# A nanobody against a bacterial nucleotidyl transferase domain protein

The target is a bacterial polymerase nucleotidyl transferase domain-containing protein: MAEKLLVDIERSVRELCAERGIPVESVRFFGSRVLGMAQEESDVDIVLVSPAFEGKDIFQRTGMAKGIHRALVKRFKVPFDIVFCSVSDWLHGSSPLLQEIRRVA

Our starting binder is a nanobody: QVQLVESGGGLVQAGGSLRLSCAASGITDSIKLMGWYRQAPGKERELVAGITLSIGPPYYADSVKGRFTISRDNAKNTVYLQMNSLKPEDTAVYYCAARLDYDDDETYWGQGTQVTVSS

The two are predicted to dock like this:
Amino acid sequence: MAEKLLVDIERSVRELCAERGIPVESVRFFGSRVLGMAQEESDVDIVLVSPAFEGKDIFQRTGMAKGIHRALVKRFKVPFDIVFCSVSDWLHGSSPLLQEIRRVA
Amino acid sequence: QVQLVESGGGLVQAGGSLRLSCAASGITDSIKLMGWYRQAPGKERELVAGITLSIGPPYYADSVKGRFTISRDNAKNTVYLQMNSLKPEDTAVYYCAARLDYDDDETYWGQGTQVTVSS
Repeated sequence: MAEKLLVDIERSVRELCAERGIPVESVRFFGSRVLGMAQEESDVDIVLVSPAFEGKDIFQRTGMAKGIHRALVKRFKVPFDIVFCSVSDWLHGSSPLLQEIRRVA
Repeated sequence: QVQLVESGGGLVQAGGSLRLSCAASGITDSIKLMGWYRQAPGKERELVAGITLSIGPPYYADSVKGRFTISRDNAKNTVYLQMNSLKPEDTAVYYCAARLDYDDDETYWGQGTQVTVSS
């Protein structure tokens, strides 16, 4: 049951990215407990890894992904959090958050 | 409709510190991203630091990394920029920026606060 939901979500993310010309290297799911904040189990935490985010700041990345978060919430009726990573960020990023996500992913 | 008001700018000697604040009002529940840009005379605005209001690491320009820290209040209506070890090249108007996902990802801007670093 939960696996089917995540498969459907990943498919939707890939479709939404394709509509926007964003190549997808990977879609990763992780638990909200990594952030140290209490979140309901229904929250879906996503790392979207794309080579198209390379060299872009977070405002540019969010702009490229316009409407993805809204479409996911509308379709699946659950809260989403999305981290927009370049391939370089995912492989080499030193932030504590990314290190923890890579450890549990 | 989001309104952003910056404060905390001023004149400081090189090596000094300033703390900028950005208070957001209006439909703040829809804000997904906040950050600070700066613009020196005759130059384009450049991102200095950014933070998501959910998960994700903060972002910093290379020129300020290790010297500036972006943070937010737990109330989630205010973000801060702690600026340490200021240099004359940090002189600029600093603008708070916010982006809402559902509003076609428009960027909202504050009116700016002047930071002047004297040598």

The site includes helical residues I58, F59, T62, G63, H69, R70 and L97, a strand from F80 to V83, and loop residues F30, D57 and K66. At the start, binder L33, Y37, L47, A97, R99 and T107 surround target F59, while CDR2 reaches target I58 and the strand.

Every structure and outcome here is computed, and none comes from an experiment. Numbering runs sequentially along each chain, without an antibody scheme. Each step changes the best binder so far, which we call the reference.

## CDR2 and the hydrophobic surface

We begin with G35R/Y59K/R99I, probably a worse binder. In the reference, binder G35 grazes target F59, Y59 rests on target I58, and R99 hydrogen-bonds to the target F59 backbone. The variant has no reliable pose, so we can only suspect that new charges suit this greasy patch poorly.

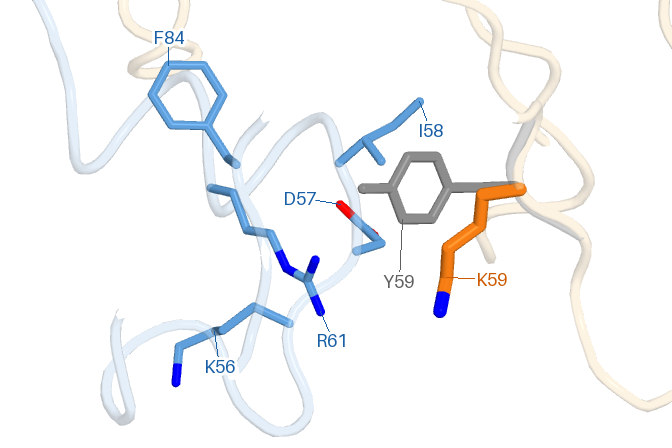
Y59K laid onto the earlier pose near target D57 and I58, with the old side chain gray, the new one orange and target residues blue. These views use one predicted model apiece and draw its polar contacts as dashes; the discussion ignores those that don't recur across predictions.

Variant Y59W behaves as an improved binder in the prediction. The tyrosine packs on target I58, whereas the tryptophan covers D57 too, so its broader ring plausibly buries more surface. Binder T52 also settles against target I58, though P57 leaves target L98. This becomes the reference.

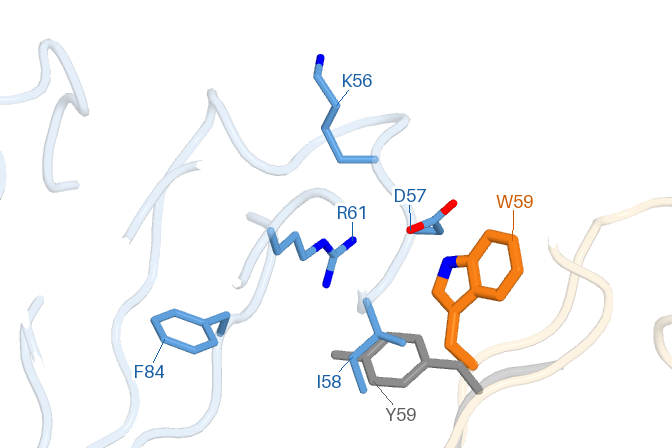
Y59W beside target D57, I58 and R61.

With T52I/I55V/W59Y in place, predicted binding falls. Binder residue 52 loses its packing on target I58, and the tyrosine at 59 holds only target D57. The shorter valine gives up target F30 and D45 while gaining L97. Uncovering target I58 may be the cost, and we keep the reference.

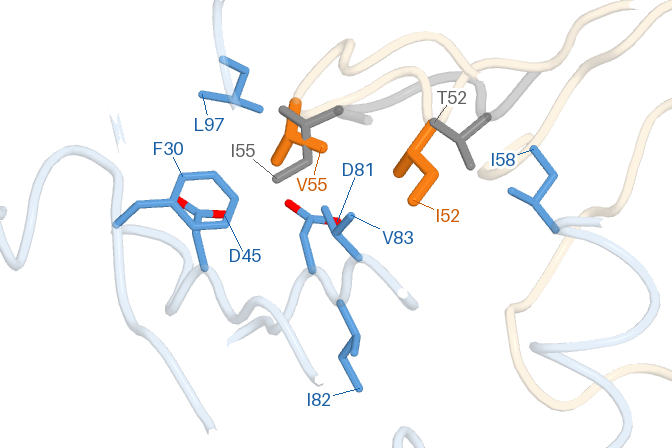
I55V and T52I among target F30, I58, D81 and V83.

Now, when it comes to P57R, predicted binding gets worse. This CDR2 proline only brushes target V83 and S95, and with arginine no dependable pose emerges. Proline may help shape the loop, but the contacts do not explain the loss.

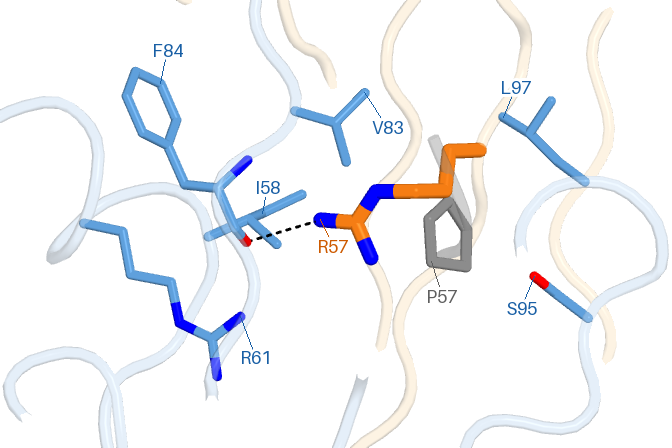
P57R near target V83, S95 and L97.

Next is T52I/I55T/G56F/D101A, probably a weaker binder. The phenylalanine reaches target F30, V83 and L97, much more than the glycine does. But binder residue 55 loses its broad packing, 52 loosens from target I58, and 101 gives up a faint touch on target R70. The new ring apparently cannot make up for the rest, and the reference stands.

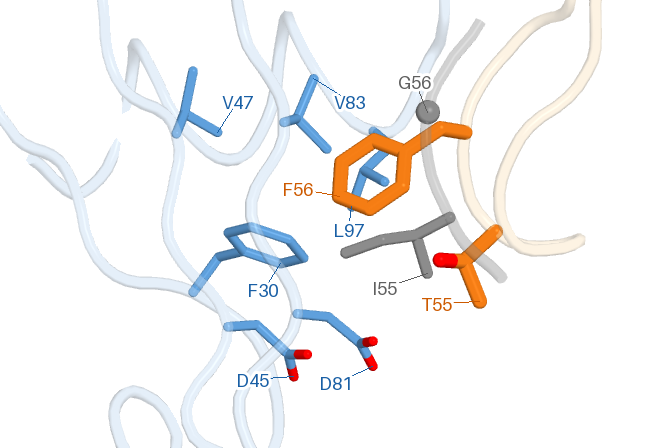
G56F and I55T beside target F30, D81, V83 and L97.

## CDR3 and the basic residues

Variant G35A/G56T/Y102N/D103Y is predicted to be a badly compromised binder, with no trustworthy pose. In the reference, binder Y102 lies on target H69, and D103 hydrogen-bonds to the backbone of target G67 and R70. Both are replaced, along with two glycines that may provide room or flexibility, so we cannot single out a cause.

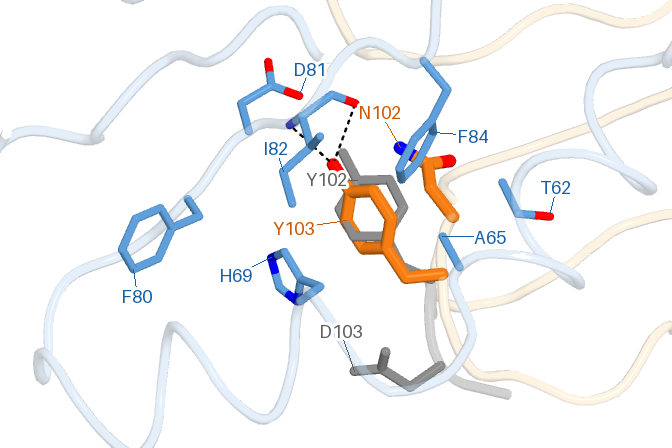
D103Y and Y102N near target H69, F80 and I82.

With P57F/A97N/Y102S/D103T in place, predicted binding stays about level. The phenylalanine packs on target V83, L97 and L98, a natural hydrophobic match. Meanwhile, binder residue 97 loosens from target F59, 102 leaves target H69, and 103 trades its contacts for a backbone hydrogen bond to target K66. Gains and losses seem to cancel, and nothing is carried forward.

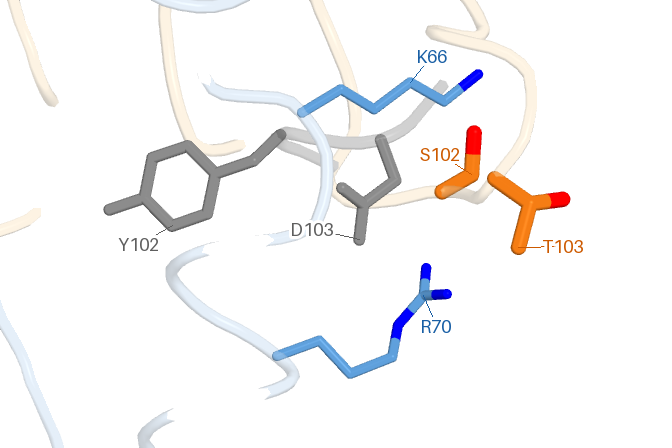
D103T and Y102S near target K66 and R70, with the old binder laid onto the new pose.

Now for S54D/I55A/R99E, where modelled binding gets worse. The new aspartate sits close to target D81, pairing like charges. The alanine retains only target D81 from the isoleucine's wide footprint. The glutamate still packs on target F59 but lacks the arginine's hydrogen bonds to that backbone and to target T62. Any of these could hurt.

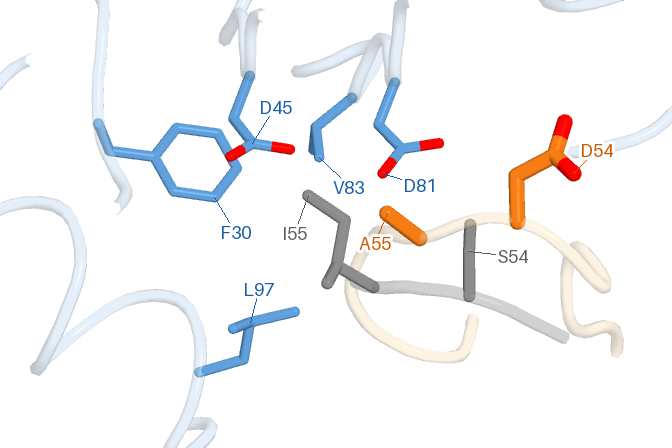
I55A and S54D beside target F30, D45, D81 and V83.

G50T/R99A/D105H is probably a far worse binder, and it cannot be placed with confidence. Alanine removes the long binder side chain lying on target F59, histidine removes the salt bridge from binder D105 to target K66, and threonine adds bulk beside target I58. Their separate effects are unknown.

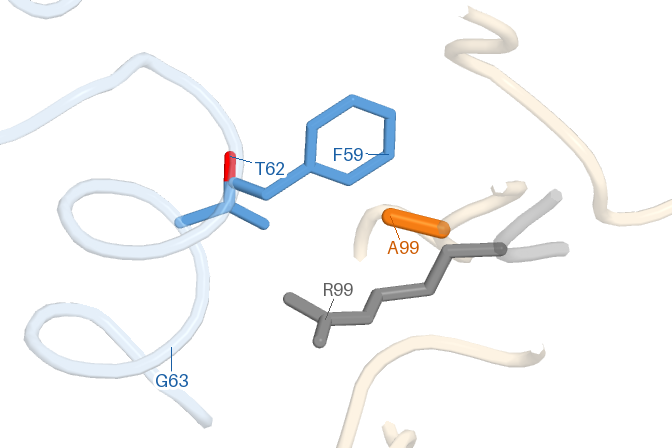
R99A next to target F59, T62 and G63.

Variant K32E/R99M/Y102D behaves as a better binder in the model. Binder K32 has no steady contact, but glutamate there packs on target T62 and forms a salt bridge with K66. Binder residue 102 leaves target H69 and pairs with the same lysine. Methionine gives up the arginine's hydrogen bonds and lies across target F59, T62 and K66. Removing positive charges and adding acids plausibly suits this basic area, though no one change can take the credit. All three enter the reference.

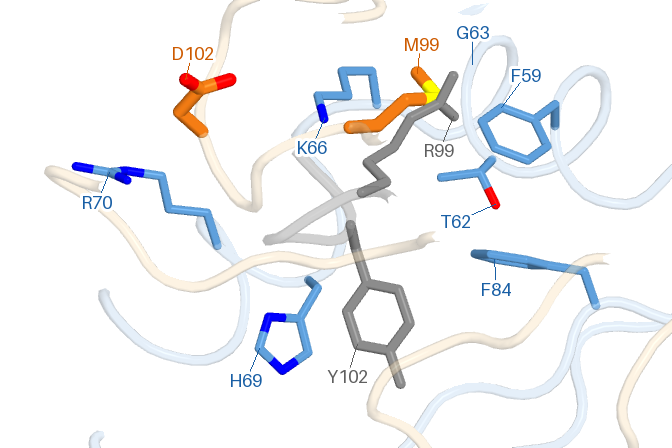
R99M and Y102D among target F59, T62, K66 and H69.

## Around target R70, D81 and F59

With D29F/P57L/D101E in place, computed binding drops. Binder D29 has a salt bridge to target R70, and phenylalanine finds no lasting partner. The glutamate keeps target H69 but loses the backbone hydrogen bond to R70, while the leucine shifts residue 57 from target S95 to L97. Binder D102 also parts from target K66, so weaker charge pairing is a reasonable explanation.

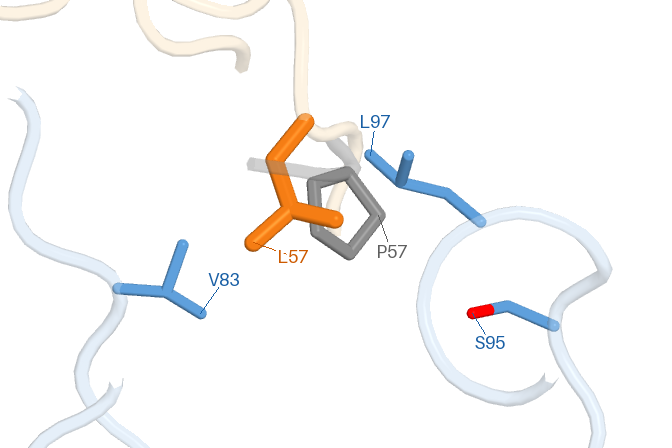
P57L near target V83, S95 and L97.

Turning to L33F/S54D/D101E, predicted binding gets much worse, and no reliable pose remains. Binder L33 fits against target I58, F59 and T62, where a ring may be too large. The variant also puts an acid by target D81 again and lengthens the binder side chain at target H69.

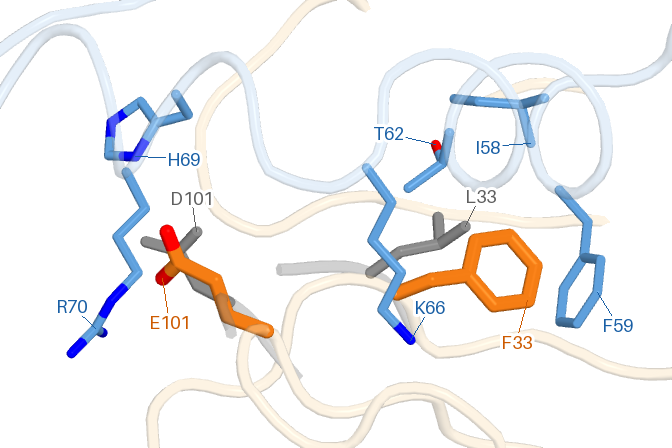
L33F and D101E with target I58, F59, T62, H69 and R70.

P57R alone, on this newer reference, is probably a worse binder. This time we have a pose: the arginine leaves the proline's contact with target S95, forms a salt bridge with D81 and packs on L97. However, binder I55 loses target F30 and L97, and binder D102 loses target K66. An attractive new bond can evidently come with costs elsewhere.

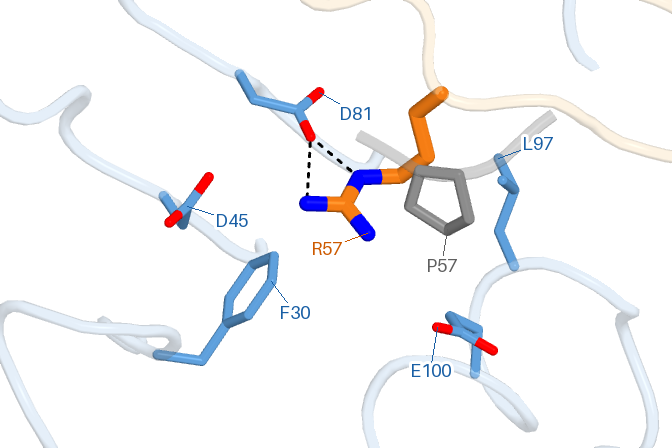
P57R near target F30, D81 and L97, with the old binder laid onto the new pose.

Variant L33F/M34W/W59E/A98D behaves as a severely compromised binder in the prediction, without a credible pose. Binder M34 and A98 only skim target F59. The changes add bulk and charge around that ring, and replace the tryptophan on target D57 and I58 with an acid. Crowding and repulsion are both possible.

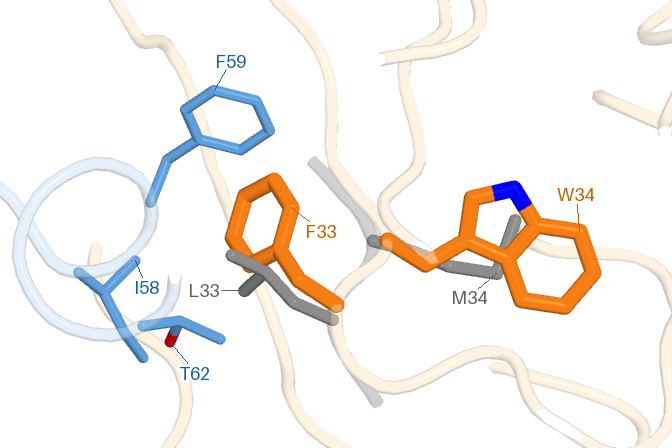
L33F and M34W facing target I58, F59 and T62.

With I55T/P57R/W59Y/T107V in place, predicted binding rises. The arginine pairs with target D81 and packs on V83 and L97, while the threonine keeps only D81. Valine turns a glancing touch on target F59 into real packing. The tyrosine retains target I58 and releases D57, which now hydrogen-bonds to binder Y37. Binder D102 loses its salt bridge to target K66.

Three of these changes have appeared in losing variants, so context matters. Perhaps the smaller residue 55 makes room for the arginine, or the valine supplies the gain, but nothing separates these ideas. All four join the reference.

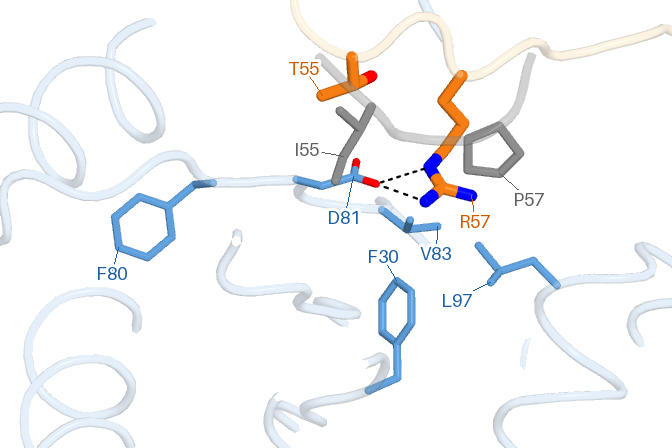
P57R and I55T beside target D81, V83 and L97, with the old binder laid onto the new pose.

As for L33Y/T55N/D104Y, expected binding gets far worse, with no dependable pose. In the reference, binder T55 rests on target D81 and D104 just reaches target K66. Once again a ring replaces the leucine against target I58, F59 and T62, which makes crowding a suspect.

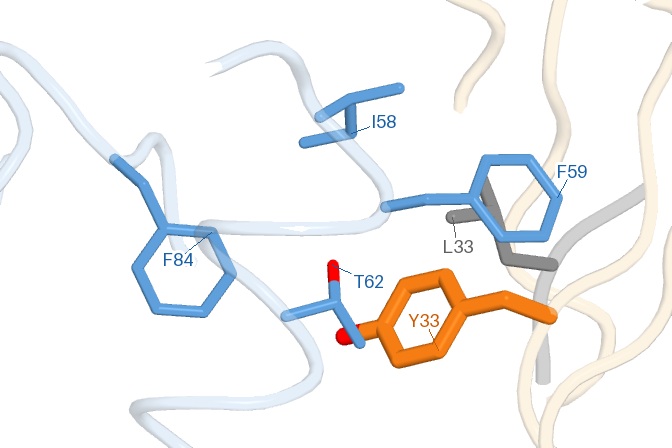
L33Y against target I58, F59 and T62.

L33F/D105E/V107F is probably a much weaker binder, and it too lacks a convincing pose. Binder L33 and V107 both pack on target F59, and D105 lies on target G63. All three side chains grow, possibly beyond the space available. The reference stays.

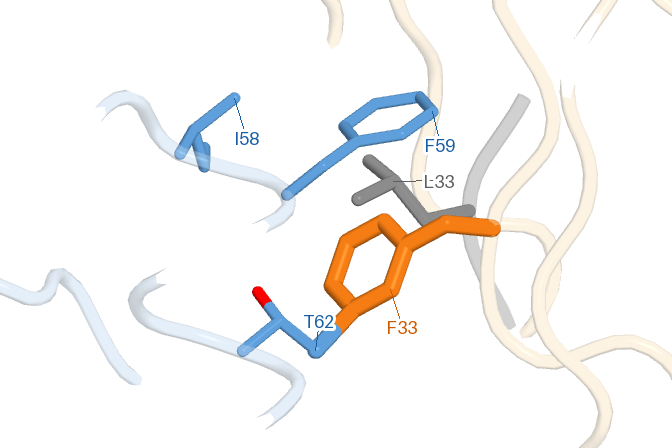
L33F beside target I58, F59 and T62.

## What this surface wants

The best design overall is the one produced by I55T/P57R/W59Y/T107V: QVQLVESGGGLVQAGGSLRLSCAASGITDSIELMGWYRQAPGKERELVAGITLSTGRPYYADSVKGRFTISRDNAKNTVYLQMNSLKPEDTAVYYCAAMLDDDDDEVYWGQGTQVTVSS

Relative to the start it carries K32E/I55T/P57R/R99M/Y102D/T107V, with position 59 back at tyrosine. It is predicted to bind far better, although confidence in its interface is only moderate.

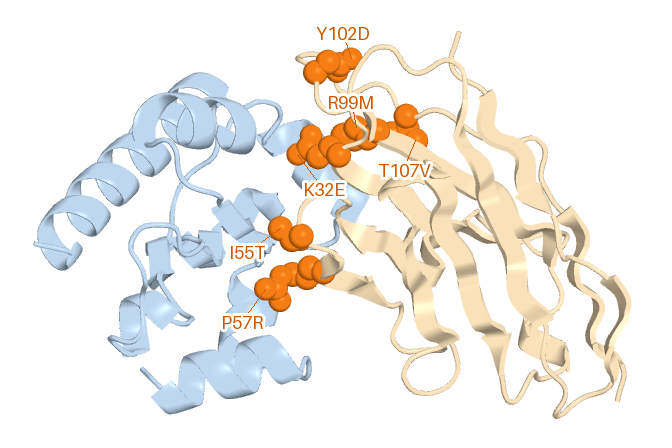
The final complex, with the target pale blue, the binder pale orange and side chains that differ from the start as orange spheres.

The predictions favor a close, largely hydrophobic collar around target F59, made from binder L33, Y37, L47, A97, M99 and V107. They favor an aromatic at binder position 59 against target I58. Tryptophan beats tyrosine in the one isolated comparison, yet tyrosine serves in the final combination.

Around that core, they favor complementary charge. Binder E32 pairs with target K66, and binder D101 and D103 pair with target R70. Binder R57 meets target D81 and lies on V83 and L97, but it is favored only alongside the other changes that arrive with it.

The predictions argue against a ring at binder position 33, an acid at 54 beside target D81, and a charged residue at 59. Every such variant ranks lower, though each carries other changes too. The safest reading is to keep the packing on target I58 and F59 snug, and to avoid adding bulk or like charge where the two proteins already meet.